# Fitting an antibody Fv to a BON domain

The most distinctive residue at this site has no side chain at all. It is a glycine in the turn between an acidic helix end and a strand, and it leaves the backbone there open to an approaching binder. The target is a BON domain-containing protein from Actinocrinis sp., and the binder is an antibody Fv. All structures and binding outcomes here are computed rather than measured.

Target sequence: MNAISPTDDEIRRRVVDRVIDVGGEVLDVKVTRGAVRLRGRVGEPGEIALAGMLLRRVDGVDSVVAQFTLLDEVSEEPTRG

Starting Fv: VH: QVQLQQSGAELVKPGASVKLSCKASGYTFTSYFMYWVKQRPGQGLEWIGEIRPVYGTTNFNEKFKSKATLTVDKSSSTAYMQLSSLTSEDSAVYYCTRGRRSDYWGQGTLVTVSA VL: DIQMTQSPASLSVSVGETVTITCRASENIYYQLAWYQQKQGKSPQLLVYAGDILADGVPSRFSGSGSGTQYSLKINSLQSEDFGSYYCQHIGIRGSTFGGGTKLEIK

Folding the sequences together gives this model.
Amino acid sequence: MNAISPTDDEIRRRVVDRVIDVGGEVLDVKVTRGAVRLRGRVGEPGEIALAGMLLRRVDGVDSVVAQFTLLDEVSEEPTRG
Amino acid sequence: QVQLQQSGAELVKPGASVKLSCKASGYTFTSYFMYWVKQRPGQGLEWIGEIRPVYGTTNFNEKFKSKATLTVDKSSSTAYMQLSSLTSEDSAVYYCTRGRRSDYWGQGTLVTVSA
Amino acid sequence: DIQMTQSPASLSVSVGETVTITCRASENIYYQLAWYQQKQGKSPQLLVYAGDILADGVPSRFSGSGSGTQYSLKINSLQSEDFGSYYCQHIGIRGSTFGGGTKLEIK
Repeated sequence: MNAISPTDDEIRRRVVDRVIDVGGEVLDVKVTRGAVRLRGRVGEPGEIALAGMLLRRVDGVDSVVAQFTLLDEVSEEPTRG
Repeated sequence: QVQLQQSGAELVKPGASVKLSCKASGYTFTSYFMYWVKQRPGQGLEWIGEIRPVYGTTNFNEKFKSKATLTVDKSSSTAYMQLSSLTSEDSAVYYCTRGRRSDYWGQGTLVTVSA
Repeated sequence: DIQMTQSPASLSVSVGETVTITCRASENIYYQLAWYQQKQGKSPQLLVYAGDILADGVPSRFSGSGSGTQYSLKINSLQSEDFGSYYCQHIGIRGSTFGGGTKLEIK
């Protein structure tokens, strides 16, 4: 059997599922011939790098441009007096 | 193989608190979120909140923020939900369910609040 | 907060018919939606996740579709074991929301 490359829809489904699995949220996603552009949020700082690494490993992904931010960022410095 | 075993039914008085448990087995407890879901008789499903066992971090439906407290005991692979200041509106079946996909569900715990 | 509007609230149908249940989200949810079946007196069971991925062991007569704010569950050639309630669920990082449910009853 010849291996069939994933469609852009299949890549999108896998990418969305992977973001959910890492505990994140997709805010925008576009897949074009294996190139993924994604904005998302994650709940913990360490998950930003992890999400990026996991997305690059999704079958059919040729490149990833991803922007992840934290869900509820809290400054170490109090914002005011 | 994956199993979520919930604690038994509760009959409680208004104003009391109750703590429900959900014991997980057959998978790595800390690798998945745990969701809690409410269902009143003849009604739909309401999402109460989530806990991430690895960090102990939680998120809640705003409706339940002052009602429910979620905790875990990683050593026993058990999730807990405490419901406080019970009223008749809290009478329902409460489910725990694994992960954000909710691919495995506990059997449910019936809580009845009666004077 | 994301609101999920599920329709219809109930259907009375016969075995062999094709059924479509729809959920509308208050904003784009980017395929972060699942579908569940709940039979009388039982816990819910996952049917579809990520908008259109069929869960393991779910018959192929079930399918999910949609994008943006509108998603559907389709049941082709309905079987007697398919009667019960169906729910959609949005899954987000700030929380989750279920649709109001659809009762699927035998005509």

Numbering runs sequentially along each chain, without an antibody numbering scheme. In the starting model, the heavy chain sits over that glycine, G23, and reaches the target's D17, D21 and E47 with arginines. The light chain follows the E25–L27 strand and the helix face carrying R12, R13 and V16. Each candidate makes one swap in the incumbent, the best design so far, and is compared with it.

## Light-chain Y30R

Here's the deal with the Y30R variant: it is predicted to bind the target worse. In the incumbent, this CDR-L1 tyrosine lies against the target's V26, L27 and D28 and hydrogen bonds to the L27 backbone. With arginine, the model finds no convincing way to dock. A flexible, charged chain is probably a poor substitute for a flat ring on this partly hydrophobic strand.

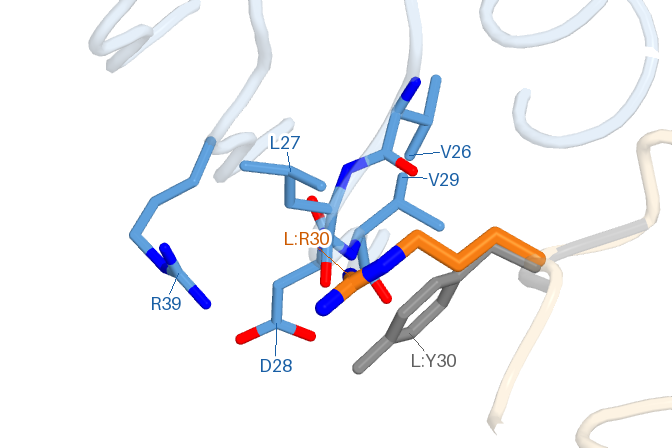
Light-chain Y30R laid onto the incumbent's pose near target V26, L27, D28, V29 and R39, with the old side chain gray, the new one orange and target residues blue. The close-ups each come from a single predicted structure, whose polar contacts are dashed; the text counts only contacts that most of the models share.

## Heavy-chain R101F

Carrying R101F, the binder forms a predicted interaction weaker than the incumbent's. R101, in CDR-H3, makes salt bridges to the target's D17 and D21, a helical turn apart. The phenylalanine variant has no reliable placement, and the likely reason is that a neutral ring offers those carboxylates neither charge nor hydrogen bond donors.

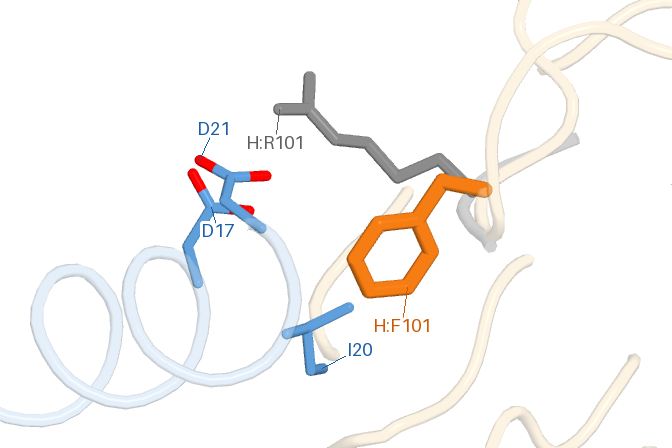
Heavy-chain R101F beside target D17, I20 and D21.

## Light-chain Y30W

Y30W is likely beneficial for binding, by prediction, and it becomes the incumbent. Tryptophan keeps the tyrosine's contacts with target V26, L27 and D28, preserves the hydrogen bond to the L27 backbone, and extends to V29. Elsewhere, heavy-chain R100 gains a hydrogen bond to the backbone of target I20. The larger ring plausibly covers more of the strand while still offering a donor.

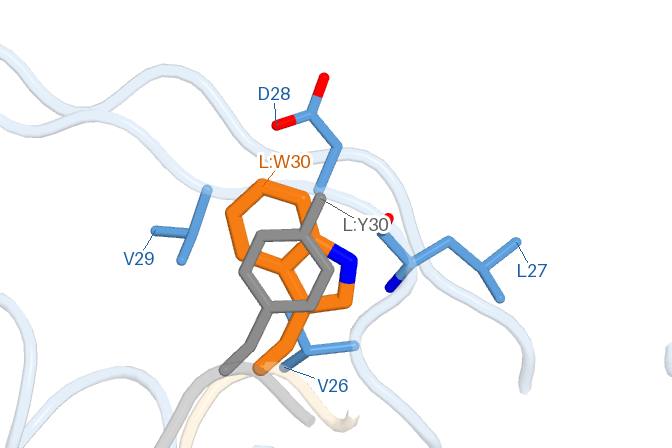
Light-chain Y30W against target V26, L27, D28 and V29.

## Heavy-chain Y55N

The Y55N variant is predicted to bind less well. The CDR-H2 tyrosine rests against the target's E44, whereas asparagine hydrogen bonds to it, and heavy-chain R100 loses its new bond to the I20 backbone. A hydrogen bond at an exposed edge competes with water, so it may not repay the loss of the ring's surface.

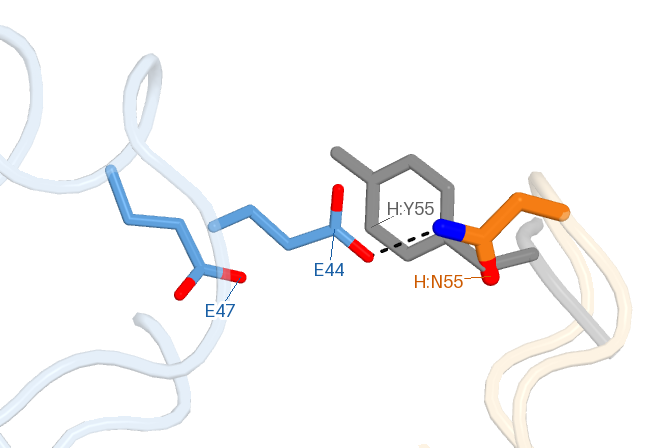
Heavy-chain Y55N near target E44 and E47.

## Light-chain R94F

With R94F, the computed interaction is far weaker than the incumbent's. R94, in CDR-L3, leans on the target's L71 but also sits close to the like charge of R41. On paper, phenylalanine should relieve that repulsion and suit the leucine, yet no dependable complex emerges. The incumbent's contacts do not explain the loss.

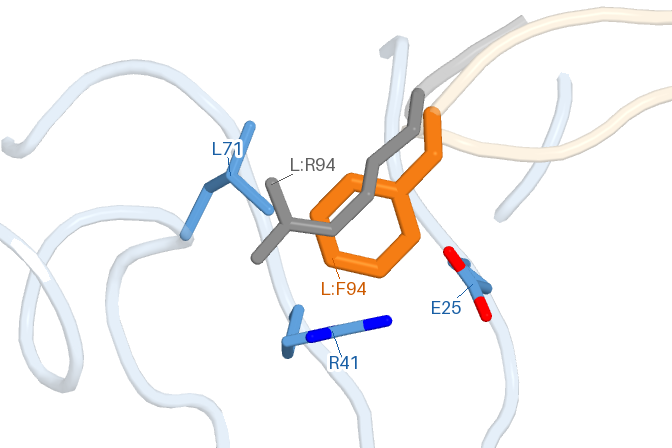
Light-chain R94F laid onto the incumbent's pose near target E25, R41 and L71.

## Light-chain W30A

W30A is expected to be highly detrimental to binding. A methyl group cannot span the target's V26 to V29 as the indole does, and the docking becomes uncertain. With tryptophan ahead of tyrosine, and both arginine and alanine faring poorly, this position appears to want a broad aromatic face.

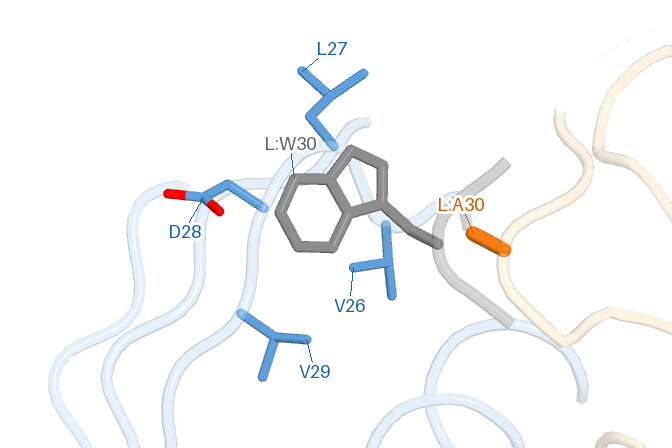
Light-chain W30A beside target V26, L27, D28 and V29.

## Heavy-chain R52F

As for R52F, the model has it binding far worse. In the incumbent, this CDR-H2 arginine forms a salt bridge with the target's E47 and hydrogen bonds to the V22 backbone, tying together separate stretches of the target. Phenylalanine can do neither job, which probably explains why the variant lacks a well-defined binding mode.

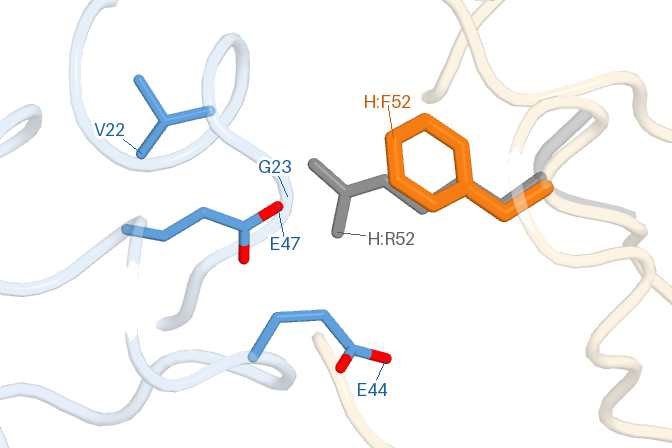
Heavy-chain R52F laid onto the incumbent's pose near target V22, G23, E44 and E47.

## Light-chain I93H

Carrying I93H, the binder makes a much weaker predicted interaction than the incumbent does. I93, in CDR-L3, nestles among the target's G24, E25, R41, V42 and L71, with a backbone hydrogen bond to E25. The histidine variant cannot be placed with confidence. I suspect this niche suits a branched aliphatic group, and that a flat, polar ring disturbs both the fit and the backbone pairing.

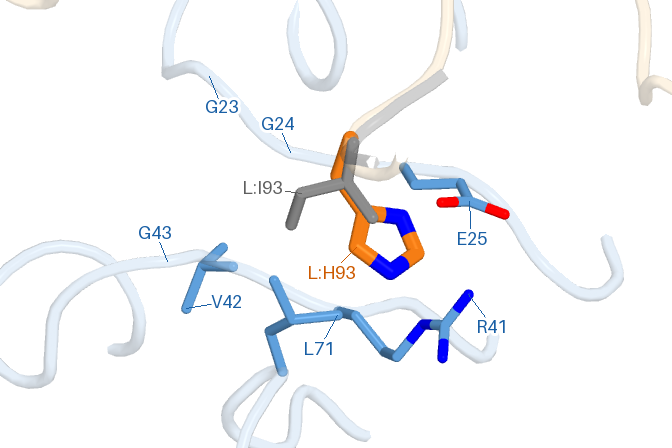
Light-chain I93H laid onto the incumbent's pose among target G23, G24, E25, R41, V42, G43 and L71.

## Heavy-chain R101Y

R101Y is predicted to be detrimental relative to the incumbent. The salt bridges to target D17 and D21 disappear, and the Fv adopts a different pose in which the tyrosine touches target L50. A hydroxyl seems unable to stand in for the positive charge that holds this loop at the acidic patch.

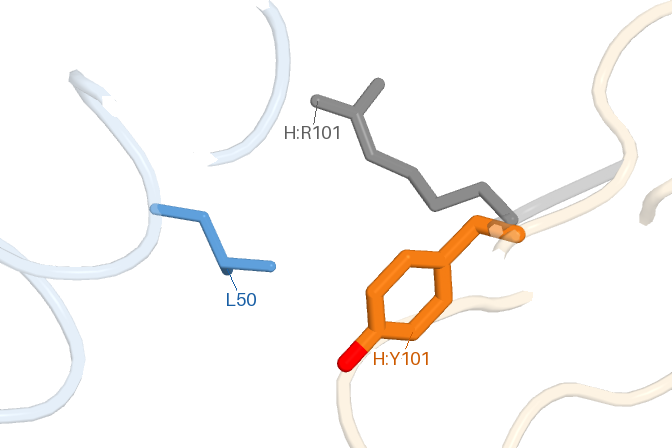
Heavy-chain R101Y near target L50, with the old binder laid onto the new pose.

## Heavy-chain R101G

The story with R101G is far worse predicted binding. Glycine leaves the target's D17 and D21 without their partner, and no trustworthy pose results. Added loop flexibility may make matters worse, but what all the replacements here share is the loss of charge, which points to the salt bridges as an anchor.

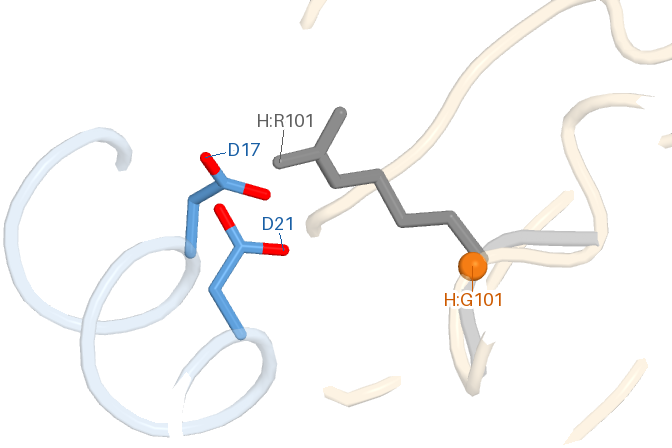
Heavy-chain R101G laid onto the incumbent's pose beside target D17 and D21.

## Heavy-chain Y55H

With Y55H, the modelled interaction is weaker than the incumbent's. Histidine still lies against the target's E44, but heavy-chain R100 again loses its bond to the I20 backbone. Both histidine and asparagine are smaller than tyrosine, so its bulk may help seat the heavy chain in this pose, although the contacts do not settle the matter.

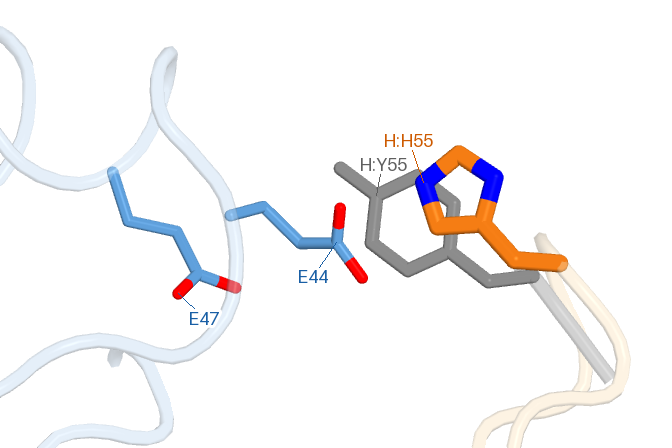
Heavy-chain Y55H near target E44 and E47.

## Heavy-chain R100K

R100K is likely neutral for binding, as computed, so the incumbent stays. This CDR-H3 arginine hydrogen bonds to the backbone of target I20, G23 and G24 and lies across I20 and G23. Lysine keeps the packing and gives up the hydrogen bonds. A long, positive side chain apparently suffices, which also cautions against blaming the Y55 results on the lost I20 bond alone.

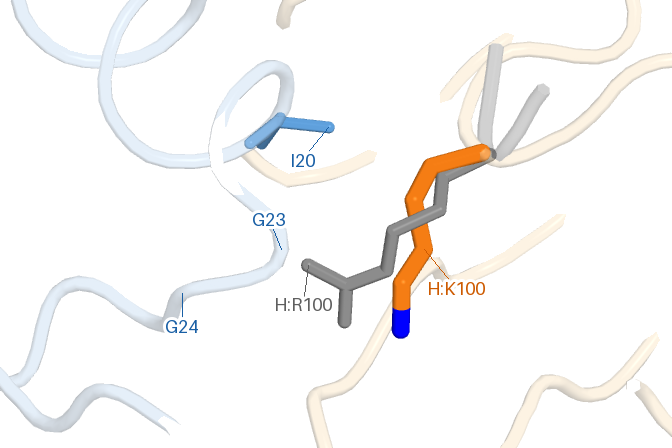
Heavy-chain R100K beside target I20, G23 and G24.

## Light-chain Q32R

The Q32R variant is predicted to bind far worse. Q32, in CDR-L1, fits against the target's I20, E25 and V26 and hydrogen bonds to the V26 backbone. Arginine might seem a natural partner for E25, but the model cannot settle on a complex. Most likely it is too long, and too costly to bury, where the neutral amide meets the strand.

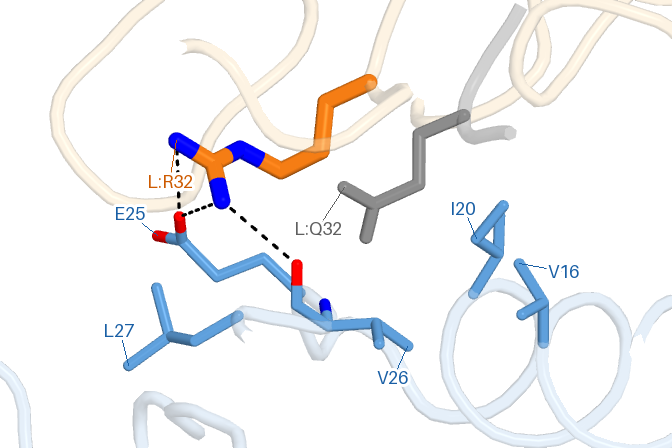
Light-chain Q32R among target V16, I20, E25, V26 and L27.

## Heavy-chain R52N

Carrying R52N, the binder is computed to interact far more weakly than the incumbent. Arginine's links to target E47 and the V22 backbone give way to an uncertain docking. Asparagine can donate hydrogen bonds, but it is short and uncharged. Taken with the phenylalanine result, this suggests that the position needs reach and positive charge.

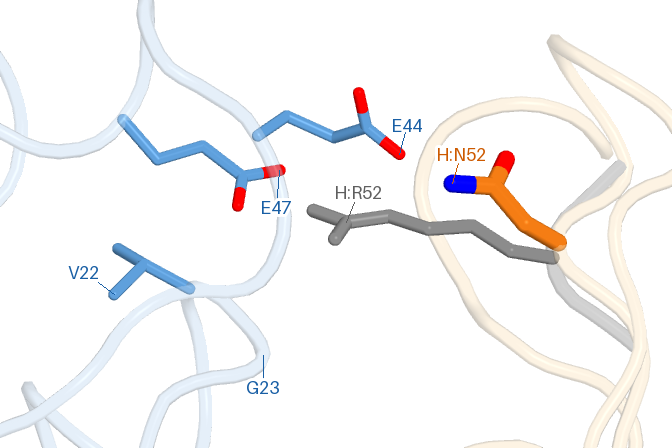
Heavy-chain R52N laid onto the incumbent's pose near target V22, G23, E44 and E47.

## Light-chain Y31M

Y31M is predicted to be strongly beneficial for binding, and it becomes the incumbent, keeping W30. The CDR-L1 tyrosine touches the target's R12, V16 and V29, whereas methionine makes no consistent target contact.

Instead, the pose shifts. Heavy-chain Y32 comes against target D21, heavy-chain R101 adds packing on D17, and light-chain Y49 gains a hydrogen bond to D17. In exchange, heavy-chain Y55 leaves E44, and heavy-chain R100 loses its I20 hydrogen bond and its packing on G23. My reading is that the tyrosine props the Fv away from a better seat on the acidic helix, so the benefit is indirect.

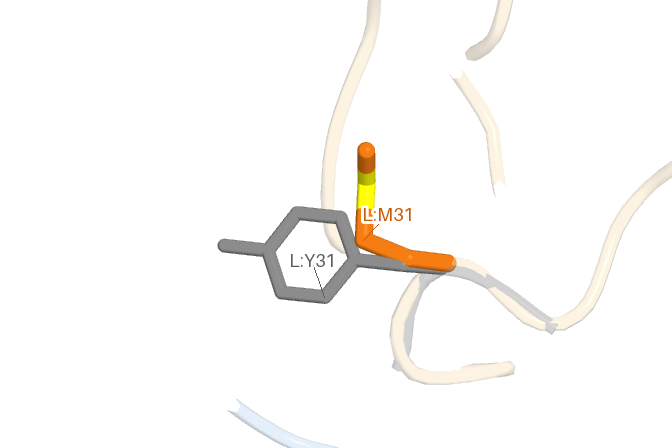
Light-chain Y31M with the old binder laid onto the new pose and no target residue close enough to be drawn.

## Heavy-chain Y32R

Here's how Y32R comes out: it is predicted to bind better, and it becomes the incumbent. In the shifted pose, this CDR-H1 tyrosine simply rests on the target's D21. Arginine keeps that contact and adds a salt bridge, so the gain probably comes from giving the acidic patch another positive partner alongside heavy-chain R101.

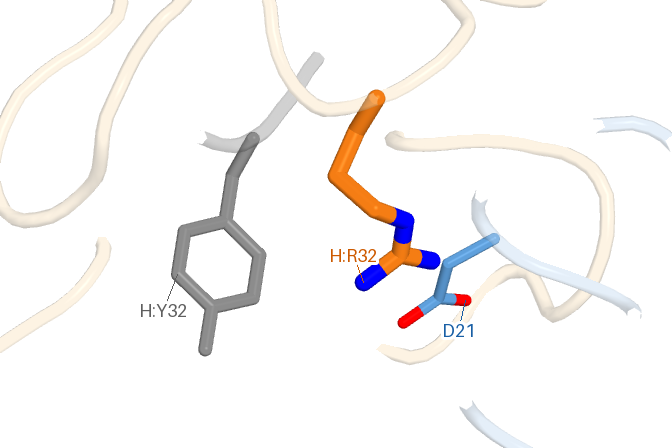
Heavy-chain Y32R beside target D21.

## The resulting design

The best design carries light-chain Y30W/Y31M and heavy-chain Y32R. Its predicted binding is far better than that of the starting Fv, and its interface is modelled with confidence.

Final Fv: VH: QVQLQQSGAELVKPGASVKLSCKASGYTFTSRFMYWVKQRPGQGLEWIGEIRPVYGTTNFNEKFKSKATLTVDKSSSTAYMQLSSLTSEDSAVYYCTRGRRSDYWGQGTLVTVSA VL: DIQMTQSPASLSVSVGETVTITCRASENIWMQLAWYQQKQGKSPQLLVYAGDILADGVPSRFSGSGSGTQYSLKINSLQSEDFGSYYCQHIGIRGSTFGGGTKLEIK

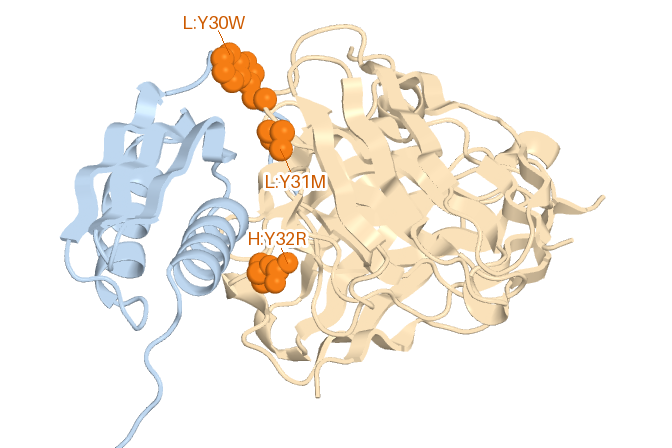
The whole final complex, with the target pale blue, the binder pale orange and the side chains that differ from the start as orange spheres.

## What this target wants

The predictions favor long, positive side chains facing the target's acids: heavy-chain R101 at D17 and D21, heavy-chain R32 at D21, and heavy-chain R52 between E47 and the V22 backbone. Over the G23 turn, heavy-chain position 100 accepts arginine or lysine.

Along the target's strand, they favor shape and backbone recognition. That means a large aromatic at light-chain 30 against L27, a neutral amide at light-chain 32 bonding to V26, and the branched light-chain I93 tucked among E25, R41, V42 and L71. Light-chain R94 is worth keeping too: in the final model it lies on L71 and pairs with target D72, which may hint at its value. Light-chain 31 does better as methionine than as tyrosine, apparently by letting the rest of the Fv settle.

The predictions argue against neutral replacements for heavy-chain R52 or R101, arginine at light-chain 30 or 32, alanine at light-chain 30, histidine at light-chain 93 and phenylalanine at light-chain 94. Smaller polar residues at heavy-chain 55 are also disfavored, though they are tested only before the pose shifts. Overall, the models reward positive charge where it meets the acidic helices, and close-fitting neutral side chains along the strand.